The target is a peptidase inhibitor of family I36 from Streptosporangiaceae.

Target sequence: MLAKITTALAVAASLALTPVAAHATATTATAKPNLRACYDGKCKLTLTKSVSFRVSSRFGITRLAIAFNSSTVKVRGTGAYVSSQAVLGRGSTGSVNGIGVRILSLSGSKAVLRLSPVR

Starting nanobody binder: QLQLQESGPGLVKPSETLSLTCTVSGGSIISDVYAWGWIRQPPGKGLEWIGHIYYDGSPQYNPSLENRVTISVDTSKNQFSLKLSSVTAADTAVYYCARFGMSLNFRPVMDVRGQGTLVTVSS

A model of the two together, with the target as the first chain:
């Protein structure tokens, strides 16, 4: 199958051309982020792909998603009827629902972030 | 190599529940990178996203179907499933299970798909 199919969120399924991607298991423990440690909004993350994980409902959201490219990190918090987002450039900080996000380093293949509650 | 294989009945009676299982091999369903879900293609029509779920049990559904759809995950069997209740002839389609990544705009992007299984709703 050579076809790329990319579909908008609203209705249609999206297909993307799979690059020759390393499986999550191809890079042993070094590439796997520890997202359970981020549940309370306090952790250091090393990402090679976009991720989505649960966070404590004390922040008014239940899930945090993080996507990035070579210049930008986007962080979205969602809950039952809530959606909040922060867009960060290299070297900046921001927050989503009381979870502070700081970019420690960023490239097209890797993002290193520090999360901490803003209290 | 990651593979997704649909299984389940190819024929379902109207008003009953369509039930399919997807078995994941060559990789783990436990992932904070990928979601697992279902699409379908009715005869002569385009692909329709049904929904997806992360391994921790957090689903998202197509709003047009959400009243009738349940997607579940069984991490111990490396499987996820679809139940679509109260089916009619309009639910006749080829059903595919799929793995979804996420775009920079947080939209699901299908990167691996099963071969598909035809499910016919008929008396």
């Amino acid at each position: 199958m050579l076809a790329k199919i990319t579909t908008a969120l609203a209705v249609a399924a999206s297909l993307a051309l799979t690059p020759v991607a390393a499986h999550a298991t191809a890079t042993t423990a070094t590439a796997k982020p520890n997202l359970r440690a981020c549940y309370d909004g306090k952790c250091k993350l090393t990402l090679t792909k976009s991720v989505s994980f649960r966070v404590s409902s004390r922040f008014g959201i239940t899930r945090l998603a993080i996507a990035f490219n070579s210049s930008t990190v986007k962080v979205r918090g969602t809950g039952a009827y809530v959606s909040s987002q922060a867009v960060l450039g290299r070297g900046s900080t921001g927050s989503v629902n009381g979870i502070g996000v700081r970019i420690l380093s960023l490239s097209g293949s890797k993002a290193v972030l520090r999360l901490s509650p803003v209290r | 190599q990651l593979q997704l294989q649909e299984s389940g009945p190819g024929l379902v009676k109207p008003s009953e529940t369509l039930s399919l299982t997807c078995t994941v091999s060559g990789g783990s369903i436990i992932s904070d990178v990928y979601a697992w879900g279902w699409i379908r293609q009715p005869p002569g029509k385009g692909l329709e996203w049904i929904g997806h779920i992360y391994y921790d049990g957090s689903p998202q559904y197509n709003p047009s179907l959400e009243n009738r759809v349940t997607i579940s995950v069984d991490t111990s069997k490396n499987q996820f499933s679809l139940k679509l209740s109260s089916v009619t002839a309009a639910d006749t389609a080829v059903y595919y299970c799929a793995r979804f990544g996420m775009s920079l705009n947080f939209r699901p992007v299908m990167d691996v798909r099963g071969q598909g299984t035809l499910v016919t709703v008929s008396s």

Nothing here is measured in an experiment: the structures and the binding effects are all computational predictions.

Problem: Binder residue Y34, in the CDR1 loop, only grazes the target's K49. What does Y34D do to binding?

Solution: It weakens predicted binding sharply, so the starting design remains the reference, the best design so far and the base for each new variant. The variant cannot be placed on the target with confidence. Such a light contact hardly explains the loss, so the ring may also support the binder's own loops.

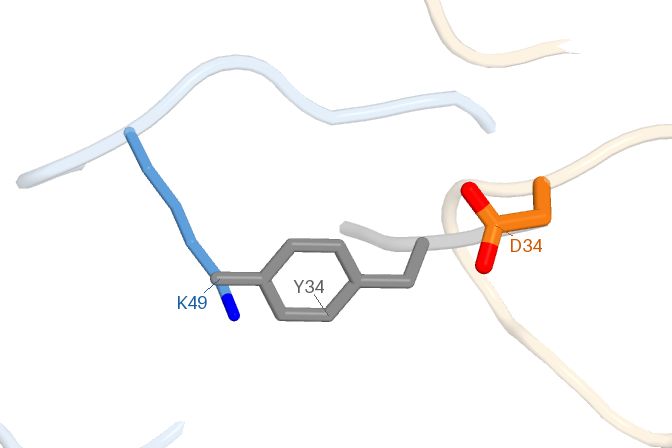
Y34D beside target K49, with the old side chain in gray, the new one in orange and the target in blue. The close-ups each come from a single predicted structure, whose polar contacts are dashed; some don't hold up in repeat predictions, and the text doesn't count them.

Problem: In the binder's CDR3 loop, S103 brushes target A67. Should we expect S103D to leave binding intact, or change it?

Solution: The prediction is a change for the better, and S103D joins the reference. The aspartate still only brushes A67, so its contacts do not explain the gain. The binder does shift on the target, which may reflect a more favorable loop shape.

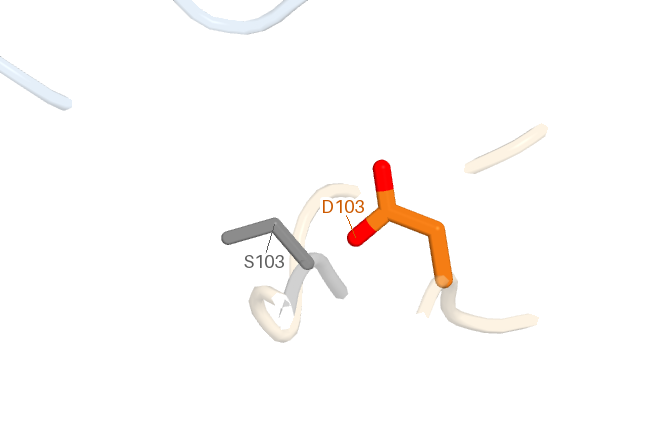
S103D, with no target residue close enough to be drawn.

Problem: The binder's D32, in CDR1, rests against target L35 and forms a backbone-to-backbone hydrogen bond with S52. Does D32N reduce affinity?

Solution: No, predicted affinity seems steady, and the reference keeps D32. Asparagine preserves both interactions in a shifted pose and adds a hydrogen bond to the backbone of S52. The negative charge appears dispensable, as makes sense for a residue that bonds through its main chain.

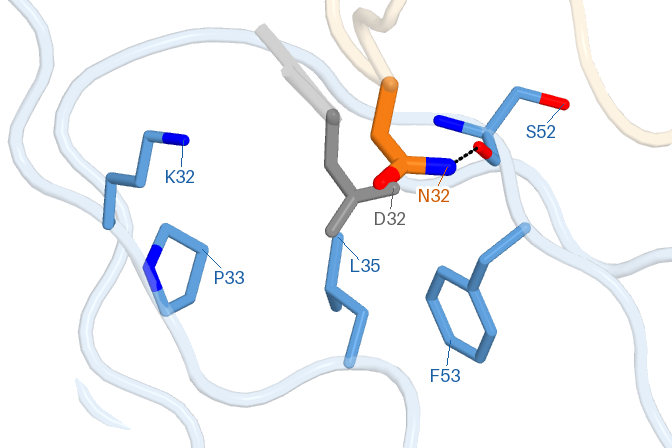
D32N among target K32, P33, L35, S52 and F53.

Problem: Y34N puts a neutral amide in place of the CDR1 tyrosine that grazes target K49. What does this do to binding?

Solution: It weakens binding in the model, and Y34 stays. Asparagine makes no consistent contact with the target. Since both aspartate and asparagine fall short, added charge cannot be the whole story, and loss of the large aromatic side chain is the likely common cause.

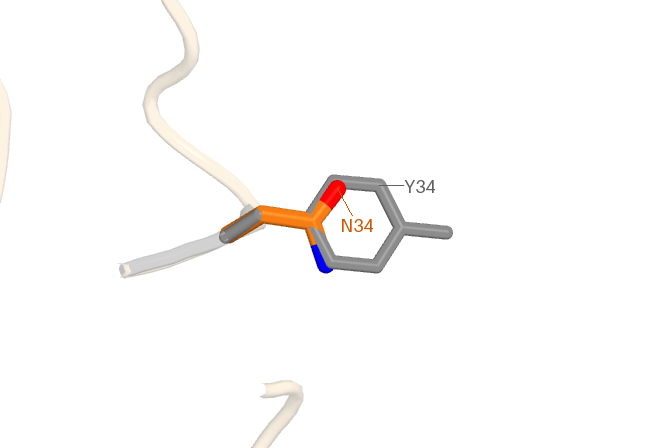
Y34N, with the old binder laid onto the new pose and no target residue near enough to show.

Problem: D32L makes a CDR1 position hydrophobic, where the binder's aspartate meets target L35 and the S52 backbone. Should we expect binding to hold or to change?

Solution: It is predicted to hold, and the mutation is not carried forward. Leucine keeps the backbone bond and nestles against target P33, L35, V51 and F53. However, the pose shifts and binder L104 loses its contacts with target A67, F68 and K74. A gain in one loop may be cancelling a loss in another.

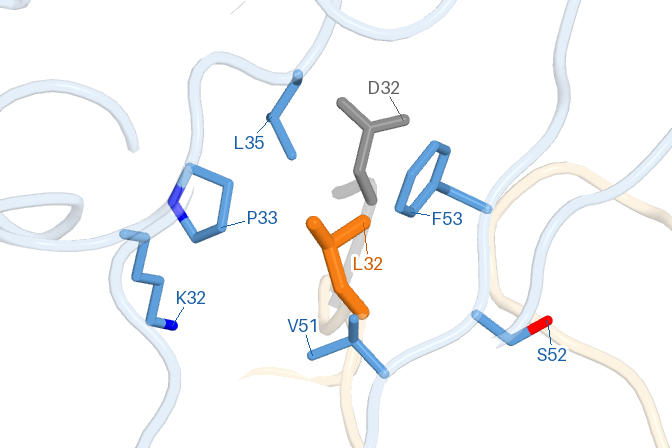
D32L with target K32, P33, L35, V51, S52 and F53.

Problem: In CDR2, the binder's D56 lies against target R54 and forms a salt bridge with R63. Does D56Y reduce affinity?

Solution: Yes, predicted affinity falls steeply, and D56 stays. No reliable bound arrangement emerges for this variant. Tyrosine cannot form the salt bridge, and its bulky ring may also be hard to fit beside the arginines.

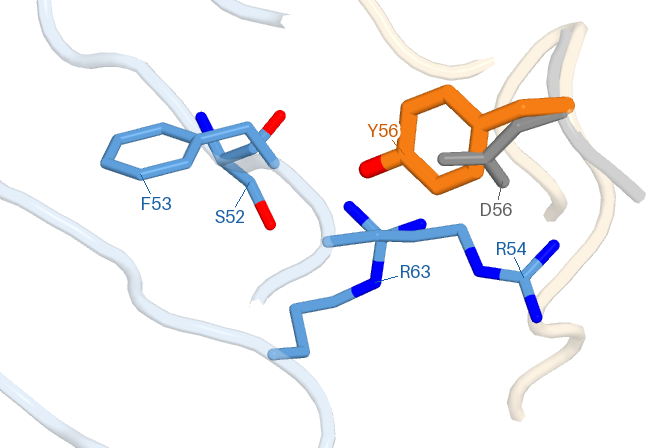
D56Y laid onto the earlier design's pose, near target S52, F53, R54 and R63.

Problem: The binder's Y54, also in CDR2, leans on target S52 and R63. What does Y54F, which removes only the hydroxyl, do to binding?

Solution: Nothing notable; computed binding holds steady, and the reference keeps its tyrosine. Phenylalanine touches the same residues, although the binder moves and its M102 loses contact with target A65. The ring, more than the hydroxyl, seems to do the work here.

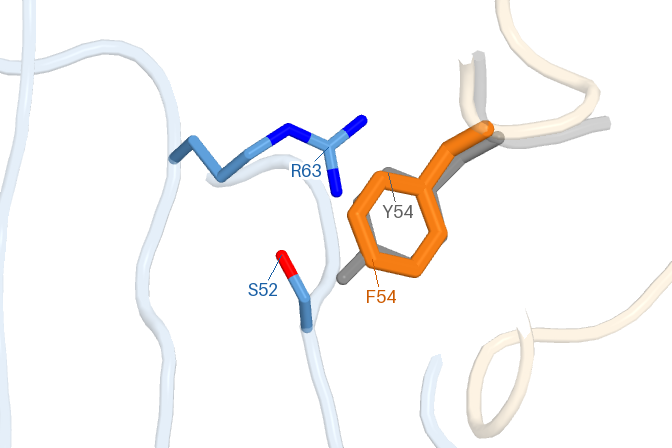
Y54F next to target S52 and R63.

Problem: M102, in the binder's CDR3, lies across target S50, V51 and A65. Should we expect M102L to leave binding intact?

Solution: Yes, it is predicted to stay much the same, so M102 remains. Leucine gives up the methionine's packing, while its backbone makes a hydrogen bond to S50. That bond may compensate for the shorter reach of the branched side chain.

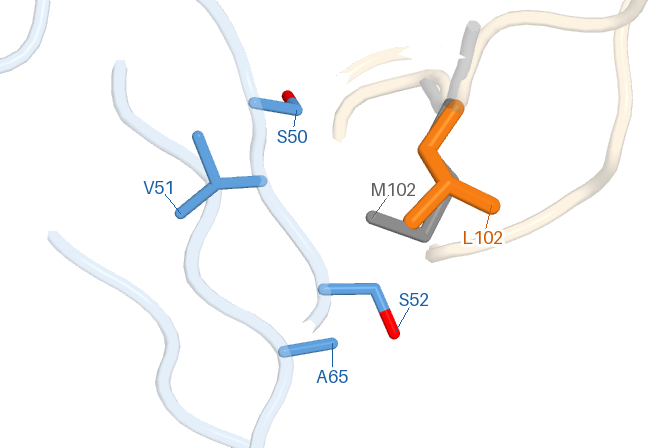
M102L alongside target S50, V51, S52 and A65.

Problem: The binder's R107 sits in CDR3 without any lasting contact with the target. Does R107V reduce affinity?

Solution: Yes, computed affinity drops a long way, and R107 is retained. Valine makes no lasting contact either, but the pose changes and binder M102 comes away from target S50, V51 and A65. The arginine probably helps hold CDR3 in shape, showing how a residue can matter through its neighbors.

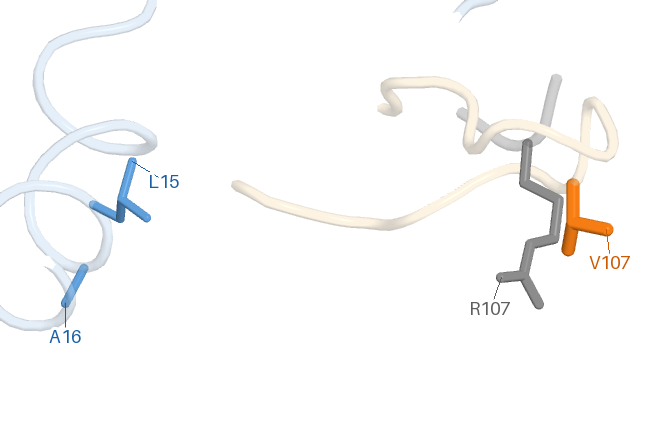
R107V with target L15 and A16.

Problem: In CDR2, binder S58 forms a hydrogen bond with target R63. What does S58D do to binding?

Solution: It strengthens predicted binding, and the reference becomes S58D/S103D. The aspartate presses against R63 and forms salt bridges with both it and target R54. A carboxylate likely suits this positively charged patch better than a neutral hydroxyl, because it adds charge attraction to hydrogen bonding.

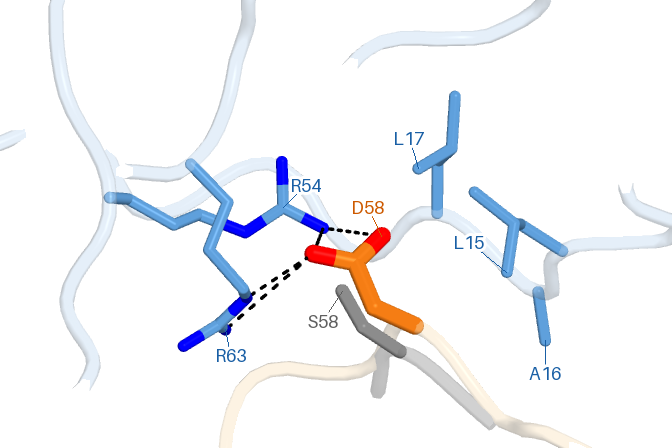
S58D, with the old binder laid onto the new pose, near target L15, A16, L17, R54 and R63.

Problem: The binder's Y55, in CDR2, has no regular partner on the target. Should we expect Y55T to leave binding intact, or change it?

Solution: The model has it changing much for the worse, so Y55 stays. Threonine also finds no partner, and the binder repositions. Its D32 loses the backbone bond to target S52, while its L104 trades target K74 for N69. Effects this widespread suggest that the tyrosine helps organize the binding loops.

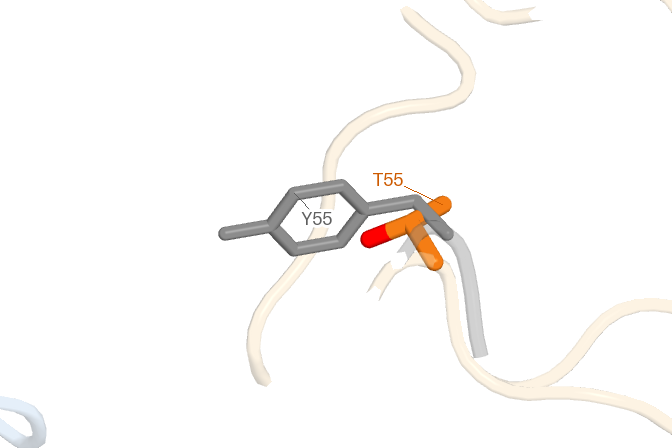
Y55T, with the old binder laid onto the new pose and no target residue within drawing range.

Problem: L104, in the binder's CDR3, sits against target A67, F68 and K74. Does L104F reduce affinity?

Solution: No, predicted affinity rises, and the reference is now S58D/S103D/L104F. Phenylalanine keeps those contacts and extends to target N69 and T72. As the pose adjusts, the backbone of binder M102 also gains a hydrogen bond to target S50. The broad, flat ring probably covers this stretch of the target's strands more fully than leucine can.

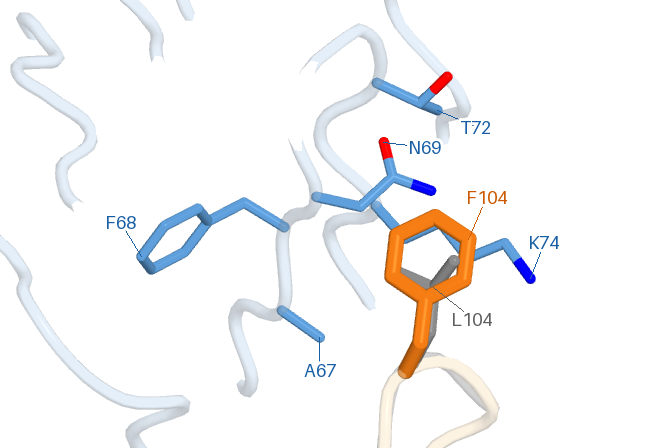
L104F against target A67, F68, N69, T72 and K74.

Problem: Binder V33, in CDR1, touches target K49. What does V33I do to binding?

Solution: Nothing of note in the prediction, and the reference keeps valine. Isoleucine meets the same lysine and reaches nothing new, so its extra carbon seems to be tolerated without burying any useful surface.

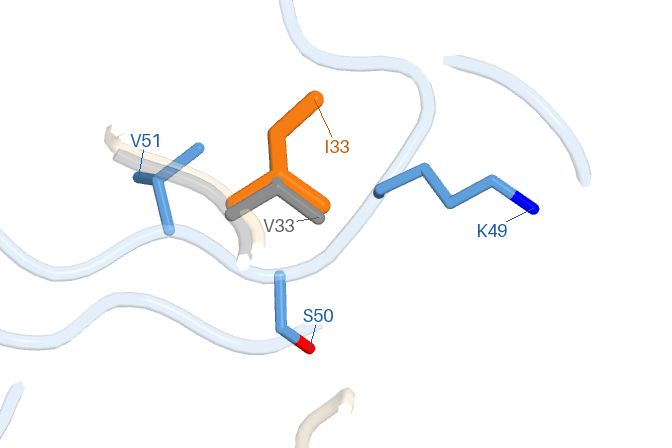
V33I near target K49, S50 and V51.

Problem: S31, a small residue in the binder's CDR1, makes no persistent target contact. Should we expect S31Y to preserve binding or alter it?

Solution: Predicted binding becomes far weaker, and S31 stays. Tyrosine does reach target K32, but the binder shifts, losing the backbone bond from its D32 to target S52 and the salt bridge from its D58 to target R54. Accommodating the ring appears to cost more than the new contact is worth.

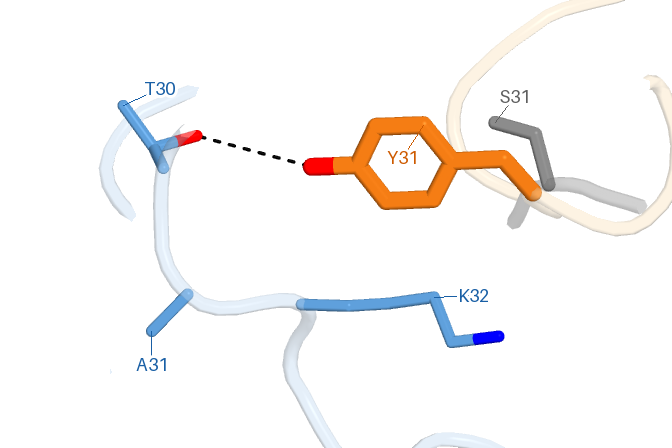
S31Y, with the old binder laid onto the new pose, beside target T30, A31 and K32.

Problem: The binder's F106, in CDR3, spans the target strands that carry A65, I66 and A67 on one side and K74, V75 and R76 on the other. Does F106L reduce affinity?

Solution: Yes, modelled affinity decreases greatly, so F106 is kept. Leucine touches the same residues, but the pose moves. Binder D58 gains a hydrogen bond to target T62 and loses its salt bridge with R54. The hydrogen bonds from binder Y34 to target K49 and from binder M102 to target S50, both present in the current reference, also disappear. The ring's size and shape may set how the whole binder is seated.

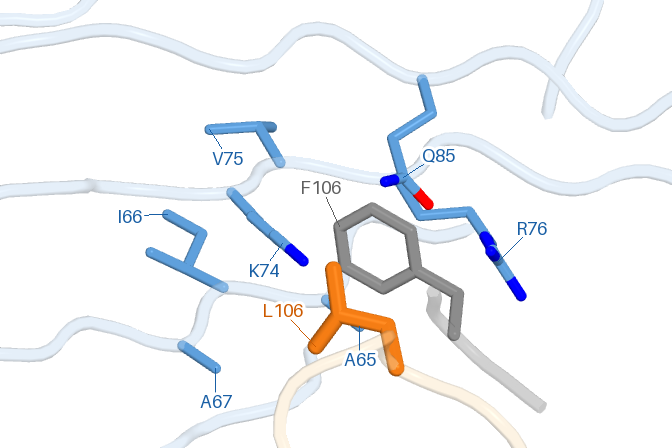
F106L, with the old binder laid onto the new pose, among target A65, I66, A67, K74, V75, R76 and Q85.

Problem: In CDR3, binder F104 covers target A67, F68, N69, T72 and K74. What does F104Y do to binding?

Solution: Predicted binding holds steady, and phenylalanine remains. Tyrosine covers much the same surface, with a hydrogen bond to T72 in place of packing there. The new bond may only repay the cost of taking the hydroxyl out of water.

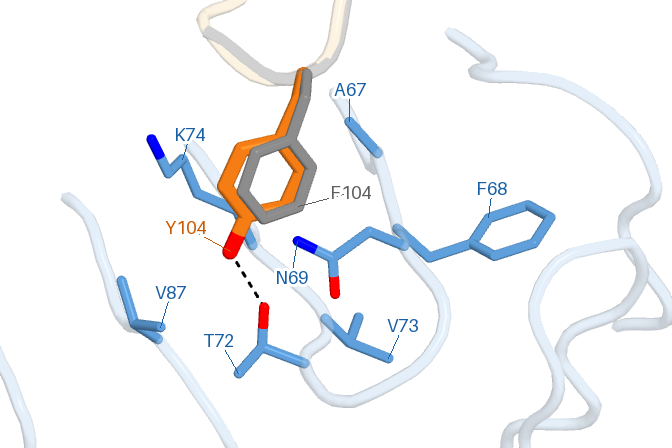
F104Y with target residues including A67, F68, N69, T72 and K74.

Problem: F104G removes that same binder side chain from its place over target A67, F68, N69, T72 and K74. Should we expect binding to stay intact, or to change?

Solution: It changes, with a large predicted loss, and F104 stays. Glycine only skims A67, F68 and K74, and in the shifted pose binder M102 parts from target V51 and A65. With glycine and leucine both below the aromatic residues, this position seems to reward surface coverage. Glycine may also make the loop too flexible.

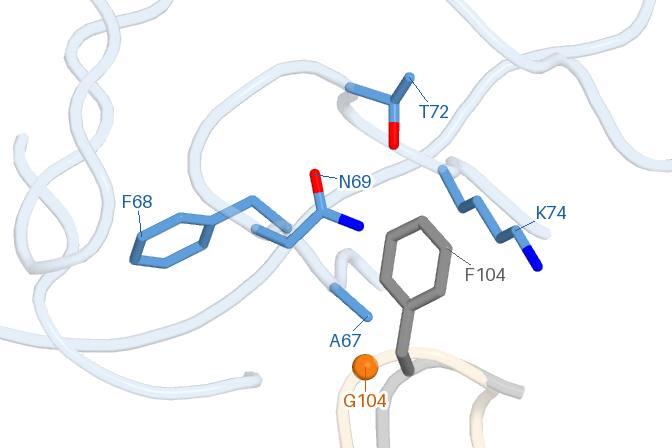
F104G facing target A67, F68, N69, T72 and K74.

Problem: D56Q puts a longer, neutral side chain in CDR2, where the binder's aspartate touches target R54 and pairs with the charge of R63. Does it reduce affinity?

Solution: Yes, predicted affinity decreases, and the reference keeps D56. Glutamine still lies against R54 and makes a backbone hydrogen bond to it in an altered pose, but the salt bridge is gone. Glutamine and tyrosine both lack the charge and both do worse, which points to a need for an acidic residue here.

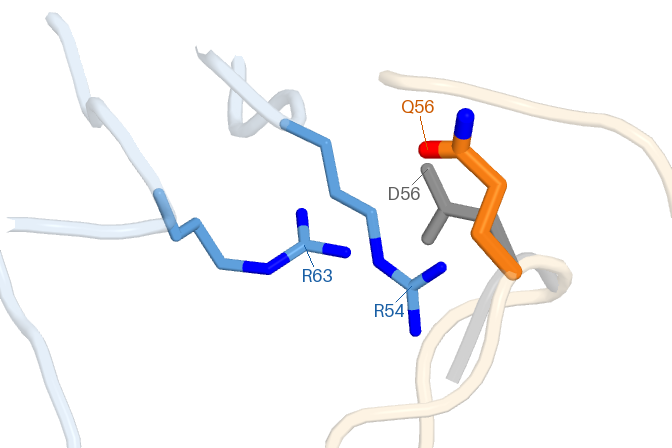
D56Q, with the old binder laid onto the new pose, beside target R54 and R63.

The best design overall is S58D/S103D/L104F. It ranks far above the starting nanobody in predicted binding, and its interface is modelled with confidence.

Final sequence: QLQLQESGPGLVKPSETLSLTCTVSGGSIISDVYAWGWIRQPPGKGLEWIGHIYYDGDPQYNPSLENRVTISVDTSKNQFSLKLSSVTAADTAVYYCARFGMDFNFRPVMDVRGQGTLVTVSS

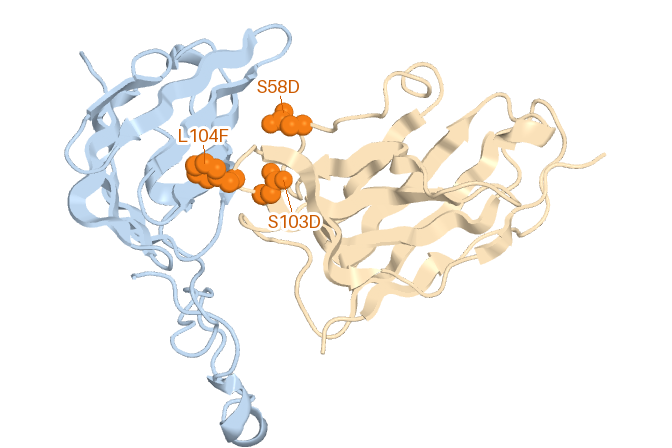
The whole final complex, with the target in pale blue, the binder in pale orange and the side chains that differ from the start as orange spheres.

So what does this target want from a binder? The predictions favor aromatic rings in CDR3, laid across the target strands around A67 and K74. Binder position 104 does well with phenylalanine or tyrosine, and position 106 strongly prefers phenylalanine to leucine. Between them, binder N105 forms a hydrogen bond with target K74, though no variant tests it. In CDR2, the predictions favor aspartates at 56 and 58, facing the target's R54 and R63. Aspartate is also preferred to serine at binder position 103, for reasons the contacts leave unclear.

Other binder positions look more forgiving. Position 32 accepts aspartate, asparagine or leucine, each keeping the backbone bond to target S52, and conservative mutations at 33, 54 and 102 make little predicted difference.

The predictions argue against shrinking the binder's rings at 104 and 106, removing the charge at 56, or putting a bulky ring at 31. They also favor keeping Y34, Y55 and R107, which touch the target little or not at all but may hold the loops where the aromatic and acidic side chains can do their work.